Biochemist: The target is Immunity protein 50 from Cytophagaceae, possibly just one domain of it: MNFDDYYWHDSTLKSINIDRSNPGHNDSIVLEIEWYGTGISKLIFQDVYKAKFDLNFGIIAQESILDAYSTKEDEELYLLATKWTGVFPVHELTCYVINTNSTVGQLKICAKGFTIDDKN

The starting antibody Fv, numbered sequentially along each chain, is: VH: QVQLVESGGGLVKPGGSLRLSCAASGFTITNNFMSWVRQAPGKGLEWVGRILNKAASYTTDYAAPVKGRFTFSRDDSKNTLYLQMSSLKTEDTALYYCTTTDVENDDIDSVKAYWGQGTLVTVSS VL: DIQMTQSPSSLSASVGDRVTITCRASQSIYFVLNWYQQKPGKAPKFLIYAASRLAGGVPSRFRGSGSGTDFTLTISSLQPEDFATYYCQQLYVIPLTFGQGTKVEIK

A model of the two together, with the target as the first chain:
């Protein structure tokens, strides 16, 4: 199932986990998503080369998702190419974007891919 | 004022050696990848290669026609890039430019490219 | 290696004409492409980056478009200072290859 095929609208972002204890060897980001009307999943982004998070705090509301998509044509990939082509595998990266609704924020993750770990 | 100034070009016989310099002013090259591009008389632009920054261990990449004959180096304390050429061939005759892309604060709207005016290398018997 | 093929190799045009130059990559580079302008005896000048973004100080008559393998540089109303050679360059994979150039000449 492709990133764009999940039911993002009105799902809830529950947590963001970034482990920086072993950079270069463990460059992953884990998102916990509560899907609208169904269960909770962990999205595990592997081989993350860049992330930008624009997060707004202080709003008493669930962190609802407006939409999300993946693209090979995000400007962050051009910036990575300008600096790092031939050093990092920039041509293997995809940019994953999640726009939040209630907080009007954005998560952007440039990675080789993601896996999903559903709770039973 | 940002400026890149190449020097060290000249006339050399096939099999000879030459060392080019590229002096930067108006910005520091420390965090930039630095590139060489050449242009044979009346011809188009040809990427020669690049040298990365300290964070990338000054790694070098060369175009196939020059690999093994050209060596890039840099001295960040002197804000200067070097190109050591050896085993020169007539097809190396070109105007040699140094160039770099500069990005401030990782901002797509800040992207700039700086080019020198070039230094001419003529390889002729 | 990714080959960049420009078309046409040269063209003649009058002041005020709309000029279109194409650049084709031998495989997808998505949008990781720059355009440069070079006048005789001068260094190349940064014109367009990321396929469609104008570099600082570049007049709005210049437009870049395309993605994947097919890219276009358009000059909506050619001015006397636009007579030059134009190059595309891909920055997607090493080596960072240029197109062969398109020379824009007066009449």
């Amino acid at each position: 199932m492709n990133f764009d095929d999940y039911y993002w609208h009105d799902s809830t972002l529950k947590s963001i986990n970034i482990d920086r204890s072993n950079p270069g060897h463990n460059d992953s980001i884990v998102l916990e998503i509560e899907w609208y009307g169904t269960g909770i999943s962990k999205l595990i982004f592997q081989d993350v080369y860049k992330a930008k998070f624009d997060l707004n705090f202080g709003i008493i509301a669930q962190e609802s998702i407006l939409d999300a998509y993946s693209t090979k044509e995000d400007e962050e990939l051009y910036l990575l190419a300008t600096k790092w082509t031939g050093v990092f595998p920039v041509h293997e990266l995809t940019c994953y974007v999640i726009n939040t609704n209630s907080t009007v924020g954005q998560l952007k993750i440039c990675a080789k891919g993601f896996t999903i770990d559903d709770k039973n | 004022q940002v400026q890149l100034v190449e020097s060290g070009g000249g006339l050399v016989k096939p099999g000879g050696s030459l060392r080019l310099s590229c002096a930067a002013s108006g910005f520091t090259i420390t965090n930039n990848f630095m590139s060489w591009v050449r242009q044979a008389p009346g011809k188009g632009l040809e990427w020669v290669g690049r040298i990365l920054n300290k964070a990338a261990s000054y790694t070098t990449d060369y175009a196939a026609p020059v690999k093994g004959r050209f060596t890039f180096s840099r001295d960040d304390s002197k804000n200067t890039l070097y190109l050591q050429m050896s085993s020169l061939k007539t097809e190396d005759t070109a105007l040699y430019y140094c160039t770099t892309t500069d990005v401030e604060n990782d901002d797509i709207d800040s992207v700039k490219a700086y080019w020198g005016q070039g230094t001419l290398v003529t390889v002729s018997s | 290696d990714i080959q960049m093929t420009q078309s046409p190799s040269s063209l003649s045009a009058s002041v005020g004409d709309r000029v279109t130059i194409t650049c084709r990559a031998s495989q997808s580079i998505y949008f990781v492409l720059n355009w440069y302008q070079q006048k005789p005896g001068k260094a190349p000048k940064f014109l367009i980056y990321a396929a469609s973004r104008l570099a600082g100080g570049v007049p709005s008559r210049f437009r870049g478009s395309g993605s994947g393998t097919d890219f276009t540089l358009t000059i909506s109303s050619l001015q006397p200072e636009d007579f030059a050679t134009y190059y595309c360059q891909q920055l997607y994979v090493i080596p960072l290859t240029f197109g062969q150039g398109t020379k824009v000449e007066i009449k």

Structural biologist: Every structure and binding effect here comes from computation rather than measurement.

Biochemist: The first step combines VH Ile108Leu and VL Tyr30His. What do the original residues touch?

Structural biologist: Ile108, in CDR-H3, lies against Glu75, Tyr78 and Leu79 on a target helix, and Tyr30, in CDR-L1, rests on target Lys72. The pair brings a large predicted loss, so the starting design remains the incumbent. No reliable complex emerges, leaving no new contacts to inspect. Leucine branches farther from the backbone than isoleucine and may fit the helix poorly, but this step cannot separate the changes.

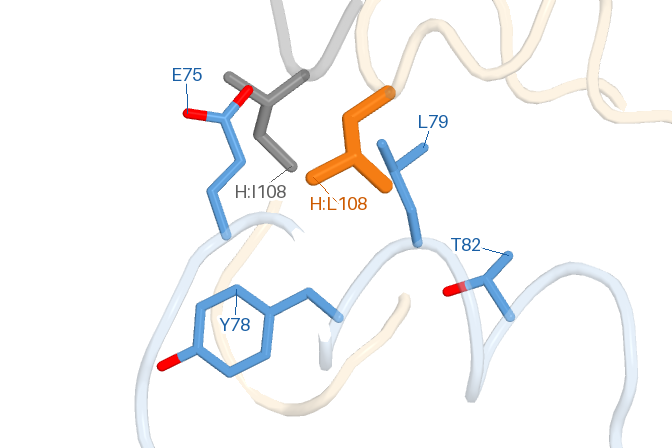
VH Ile108Leu beside target Glu75, Tyr78, Leu79 and Thr82, with the old side chain gray, the new one orange and target residues blue. The close-ups each come from a single predicted structure, whose polar contacts are dashed; the description keeps to bonds found in a majority of the models.

Biochemist: What about VL Val93Ser?

Structural biologist: Val93, in CDR-L3, only grazes target Thr85. Predicted binding is essentially unchanged, and the incumbent stays. Serine is just as peripheral, which probably explains the indifference. Elsewhere, VL Val32 gains contact with target Ala81, while VL Tyr92 loses its hydrogen bond to the backbone of target His91.

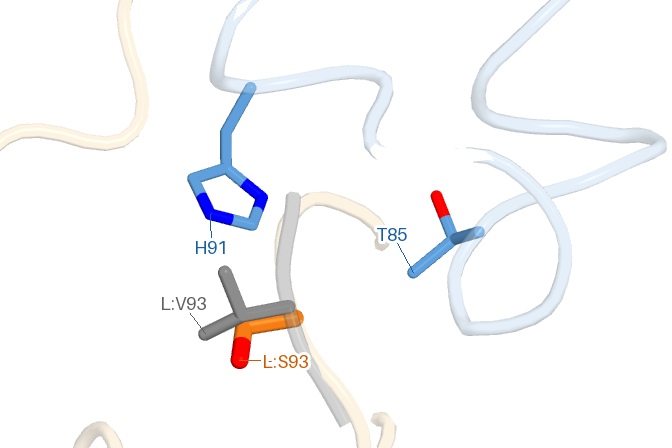
VL Val93Ser with target Thr85 and His91.

Biochemist: And VL Leu91His, in the same loop?

Structural biologist: Leu91 hydrogen-bonds to target Thr85 through its backbone. The change is favored by the calculation and joins the incumbent. Histidine keeps that bond, settles against target Tyr78, Ala81 and Thr82, and hydrogen-bonds to Tyr78. VL Val32 also reaches Ala81, and the VL Tyr92 backbone bonds to Thr85. A flat ring with polar nitrogens seems well suited to this helix face, where hydroxyls lie among nonpolar surfaces.

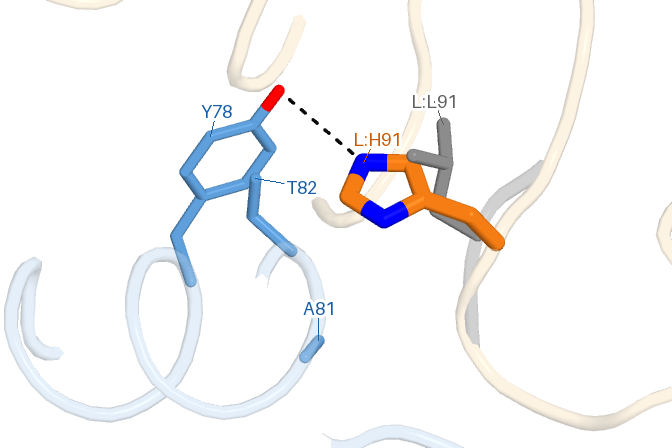
VL Leu91His with target Tyr78, Ala81 and Thr82.

Biochemist: How does VH Asn53Asp fare?

Structural biologist: Asn53, in CDR-H2, just brushes target Trp84. With aspartate, predicted binding is stronger, and the change is carried forward. The new side chain makes only slight contact with target Lys83, and the VL Tyr92 backbone bond to Thr85 disappears, so the contacts alone don't explain the gain. Attraction between the new negative charge and the lysine is a plausible cause.

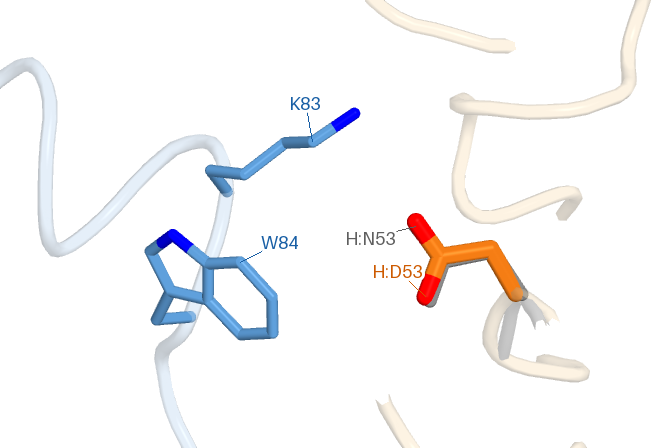
VH Asn53Asp with target Lys83 and Trp84.

Biochemist: Then the same substitution in CDR-H1, VH Asn31Asp?

Structural biologist: Asn31 makes a backbone hydrogen bond to target Lys83. The calculation finds no clear difference, so asparagine stays. Asp31 hardly reaches Lys83, and VH Phe33 loses contact with that lysine, while VH Ala56 gains contact with target Trp84. Any benefit from the extra charge may be offset by the looser fit.

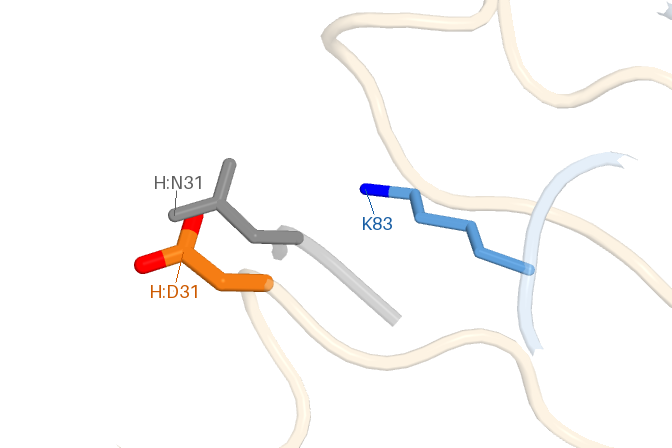
VH Asn31Asp with target Lys83.

Biochemist: What happens with VH Phe33His and VH Arg50Tyr together?

Structural biologist: Phe33, in CDR-H1, sits against target Lys83 and Trp84, and Arg50, in CDR-H2, hydrogen-bonds to the backbone of target Thr85. The combination is computed to be unfavorable and is dropped. His33 still touches Lys83 and bonds to its backbone, but no longer reaches Trp84. Tyr50 keeps a bond to the Thr85 backbone. The cost could be lost aromatic packing, the loss of arginine's charge and reach, or both.

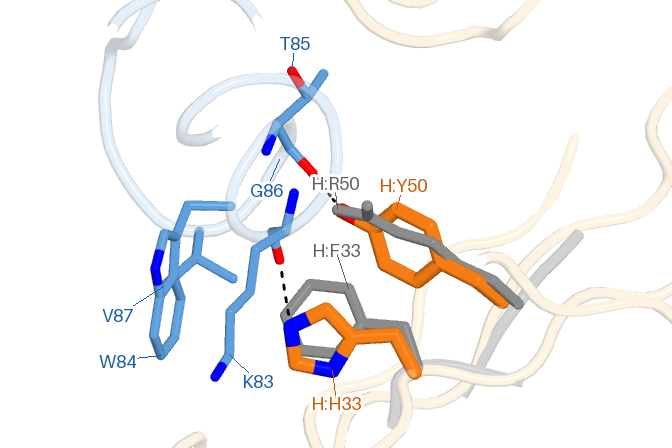
VH Phe33His and VH Arg50Tyr with target Lys83, Trp84, Thr85, Gly86 and Val87.

Biochemist: Next comes VH Asn32Gln with VL Ala50Phe.

Structural biologist: Asn32, in CDR-H1, has no consistent target contact, whereas Ala50, in CDR-L2, lies against target Tyr78. Predicted binding is far weaker, and neither change is kept. The model cannot place the antibody with confidence. I suspect a phenyl ring cannot fit where a methyl group meets Tyr78, although the glutamine may contribute.

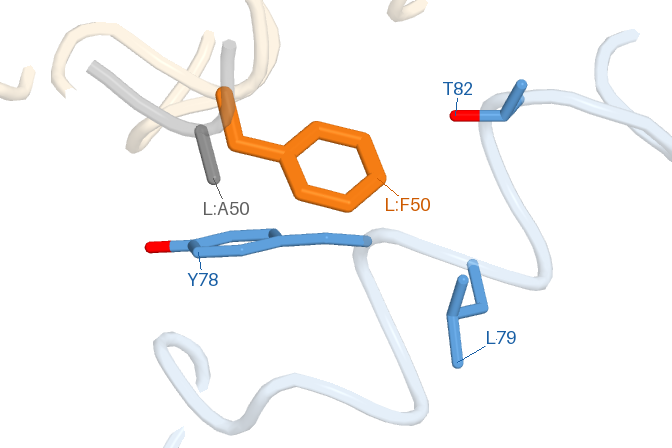
VL Ala50Phe with target Tyr78, Leu79 and Thr82.

Biochemist: Suppose VL Tyr30His is paired with VL Val32Ile.

Structural biologist: Both are in CDR-L1. Tyr30 now rests on target Lys72 and Glu73, and Val32 on target Tyr78 and Ala81. This is a predicted gain, and both enter the incumbent. His30 retains only Lys72, Ile32 keeps valine's partners, and VH Ala56 meets target Trp84. Isoleucine's extra carbon may fill the space beside the helix better, but the credit cannot be divided. Since His30 is acceptable here, VH Ile108Leu becomes the likelier cause of the first step's loss.

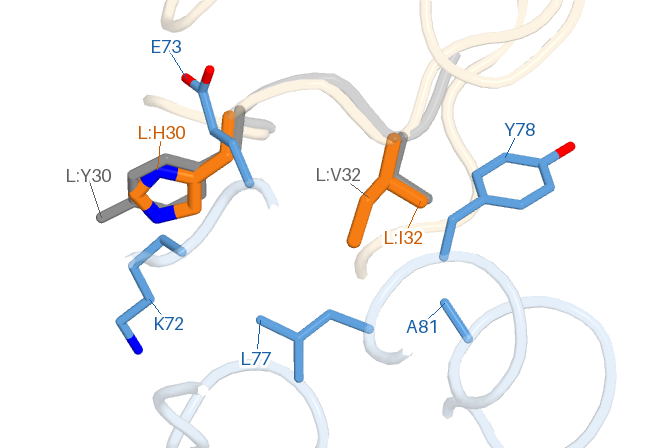
VL Val32Ile and VL Tyr30His with target Lys72, Glu73, Leu77, Tyr78 and Ala81.

Biochemist: What of VH Arg50Glu with VH Ile108Thr?

Structural biologist: Arg50 bonds to the target's Thr85 backbone, and Ile108 covers target Glu75, Tyr78 and Leu79. The calculation strongly disfavors this pair, and the incumbent stands. Glu50 scarcely touches Thr85, and Thr108 has no steady contact. VH Asp106 loses its salt bridge to target Lys52, and VH Asn31 its bond to Lys83. New contacts, from VH Val111 to Tyr78 and VL His91 to Thr85, evidently don't compensate. Either change could be responsible: glutamate cannot donate a hydrogen bond to a backbone carbonyl, and threonine offers less nonpolar surface than isoleucine.

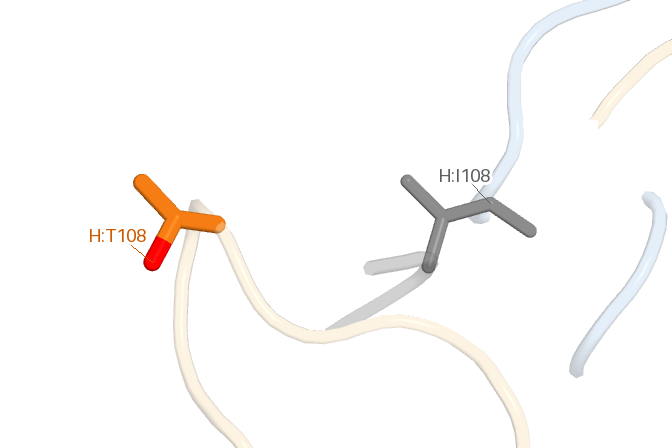
VH Ile108Thr, with the old binder laid onto the new pose and no target residue close enough to draw.

Biochemist: And VL Ala50Leu on its own?

Structural biologist: Ala50 still sits against target Tyr78. The result is a large predicted loss, so alanine stays. As with phenylalanine, no trustworthy arrangement of the complex appears, and this time there is no second change to blame. The position probably has room only for a small side chain.

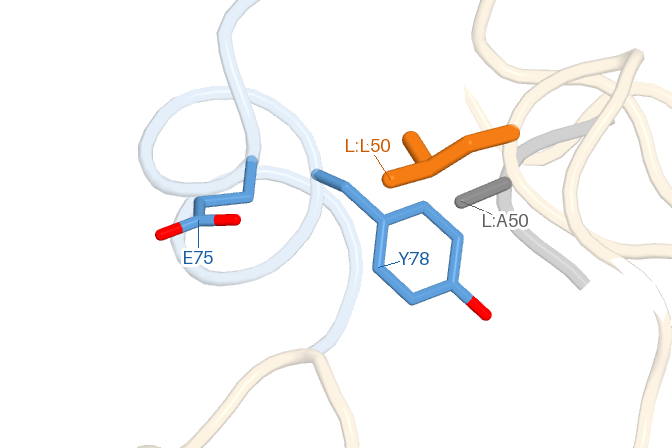
VL Ala50Leu with target Glu75 and Tyr78.

Biochemist: How about VH Val103Ala with VL His91Phe?

Structural biologist: Val103, in CDR-H3, contacts target Leu79. VL His91 lies against target Tyr78, Ala81 and Thr82, with hydrogen bonds to Tyr78 and, through its backbone, Thr85. Predicted binding is weaker, and the pair is set aside. Ala103 only skims Leu79. Phe91 preserves the packing and backbone bond, but its ring cannot make the bond to Tyr78. Each change removes something, so either might account for the loss.

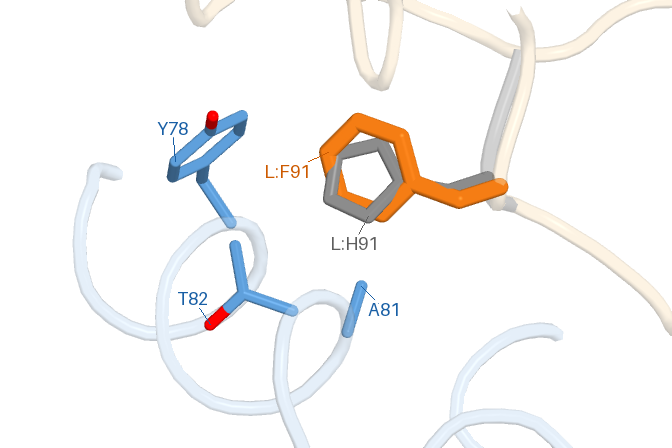
VL His91Phe with target Tyr78, Ala81 and Thr82.

Biochemist: What does VL Phe31Tyr do?

Structural biologist: Phe31, in CDR-L1, nestles against target Glu73, Asp74 and Tyr78, where a loop runs into the helix. Adding the hydroxyl is computed to be highly unfavorable, and phenylalanine is retained. Tyr31 touches only Glu73. The site may be too snug at the ring's tip, so that the hydroxyl displaces the whole ring.

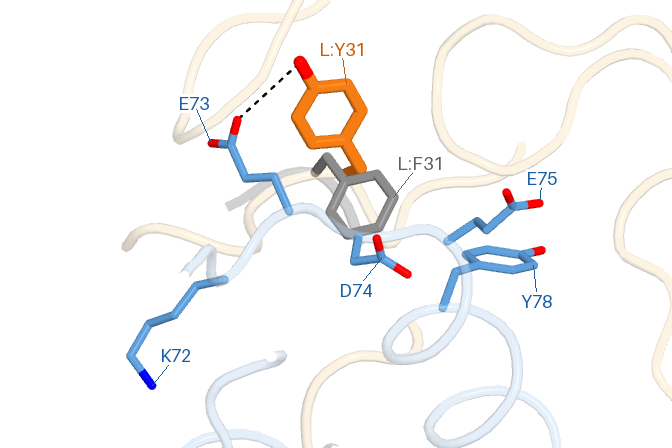
VL Phe31Tyr with target Lys72, Glu73, Asp74, Glu75 and Tyr78.

Biochemist: What if VH Val103Ala is made alone?

Structural biologist: Val103 contacts target Leu79, as before. The change is disfavored by the calculation and is not kept. Alanine again falls short of Leu79, and VH Phe33 loses contact with target Thr82, although VH Val111 picks up Tyr78. Valine's methyl groups apparently supply useful hydrophobic contact. This could explain the earlier paired loss by itself, leaving the effect of VL Phe91 unsettled.

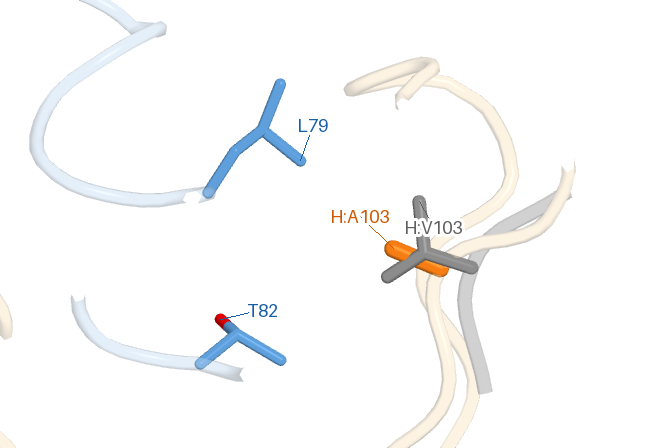
VH Val103Ala with target Leu79 and Thr82.

Biochemist: And VL Asn34Trp?

Structural biologist: Asn34, at the end of CDR-L1, hydrogen-bonds to target Tyr78. Predicted binding is much weaker, so the incumbent holds. No dependable complex is found. Tryptophan probably both disrupts that bond and crowds the space the tyrosine occupies.

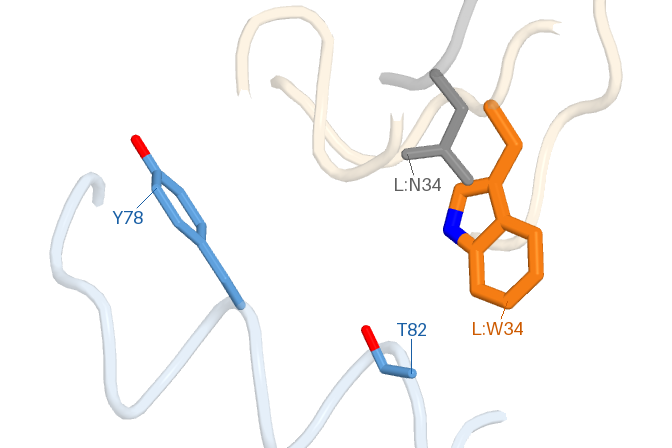
VL Asn34Trp with target Tyr78 and Thr82.

Biochemist: Back in CDR-H2, what about VH Asp53Tyr?

Structural biologist: In the current incumbent, Asp53 forms a salt bridge with target Lys83. Tyrosine brings a predicted loss, and aspartate stays. Tyr53 lies against Lys83 and Trp84 and bonds to the Lys83 backbone, but the salt bridge is gone, as is the VH Asn31 bond to Lys83. With aspartate favored over both asparagine and tyrosine, charge seems to matter more here than contact area.

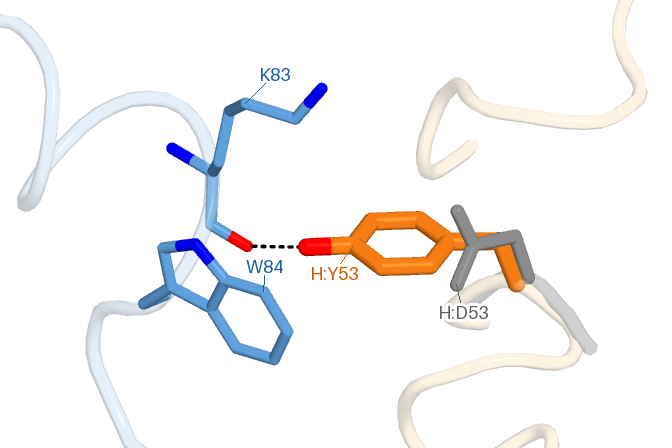
VH Asp53Tyr with target Lys83 and Trp84.

Biochemist: The following step joins VH Leu52His and VH Ala56Val.

Structural biologist: Both are in CDR-H2, with Leu52 against target Val87 and Ala56 against target Trp84. The pair is computed to be favorable and goes into the incumbent. His52 keeps the Val87 contact, Val56 spans Trp84 and Val87, and VL Ile94 now meets target Gly86. Fuller coverage of this hydrophobic patch by valine is a reasonable explanation, though neither change is tested alone.

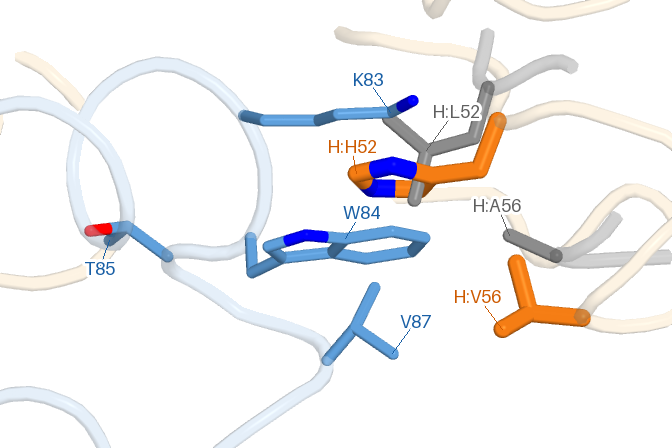
VH Leu52His and VH Ala56Val with target Lys83, Trp84, Thr85 and Val87.

Biochemist: And VH Asp102Phe with VL Ile29Val?

Structural biologist: Neither Asp102, in CDR-H3, nor Ile29, in CDR-L1, makes steady contact with the target. Predicted binding stays about level, and the incumbent is unchanged. The replacements don't engage the target either, which probably explains why even swapping an acid for an aromatic ring matters so little.

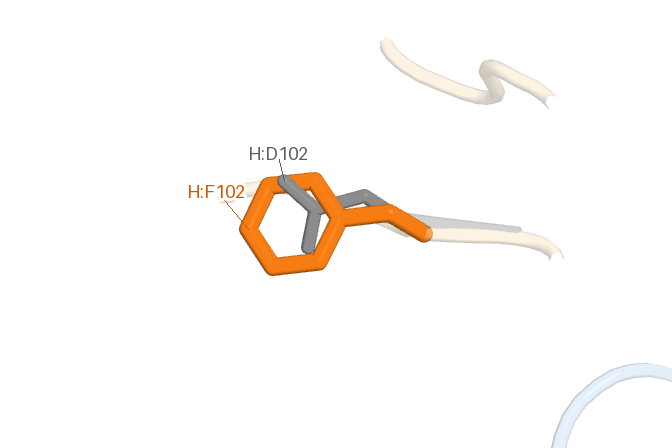
VH Asp102Phe, with no target residue near enough to draw.

Biochemist: Which design comes out best overall?

Structural biologist: The one carrying VH Leu52His, Asn53Asp and Ala56Val with VL Tyr30His, Val32Ile and Leu91His. Its predicted binding is far stronger than the starting design's, and its interface is modelled with confidence.

Its sequence is: VH: QVQLVESGGGLVKPGGSLRLSCAASGFTITNNFMSWVRQAPGKGLEWVGRIHDKAVSYTTDYAAPVKGRFTFSRDDSKNTLYLQMSSLKTEDTALYYCTTTDVENDDIDSVKAYWGQGTLVTVSS VL: DIQMTQSPSSLSASVGDRVTITCRASQSIHFILNWYQQKPGKAPKFLIYAASRLAGGVPSRFRGSGSGTDFTLTISSLQPEDFATYYCQQHYVIPLTFGQGTKVEIK

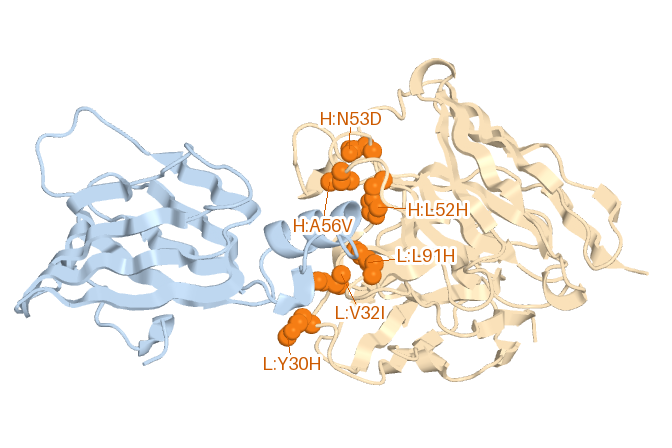
The whole final complex, with the target pale blue, the binder pale orange and side chains that differ from the start as orange spheres.

Biochemist: So what does this target want from a binder?

Structural biologist: The predictions favor a close fit around target Tyr78 and its helix. That means a small residue at VL 50, a compact hydrogen-bonding one at VL 34, and phenylalanine at VL 31, with VL Tyr49 alongside. Histidine is favored over leucine at VL 91, probably for its packing, since its bond to Tyr78 is absent from the final model. Branched hydrophobic residues, VH Val103 and Ile108, cover target Leu79, and VL Ile32 meets Ala81.

Farther along, the predictions favor an acid at VH 53 for target Lys83 and keeping VH Phe33 and Arg50, the latter bonded to the backbone of Thr82 and Thr85. VH His52 and Val56, favored as a pair, cover Trp84 and Val87. Salt bridges from VH Asp106 to target Lys50 and Lys52, and from VL Arg53 to target Glu75, are present in both the starting and final models, though no step changes those residues.

The calculations argue against adding bulk around Tyr78, even a hydroxyl, against shrinking VH Val103, and against trading the Lys83 salt bridge for a larger neutral side chain. Replacing VH Ile108 also looks risky, though that evidence comes only from paired changes.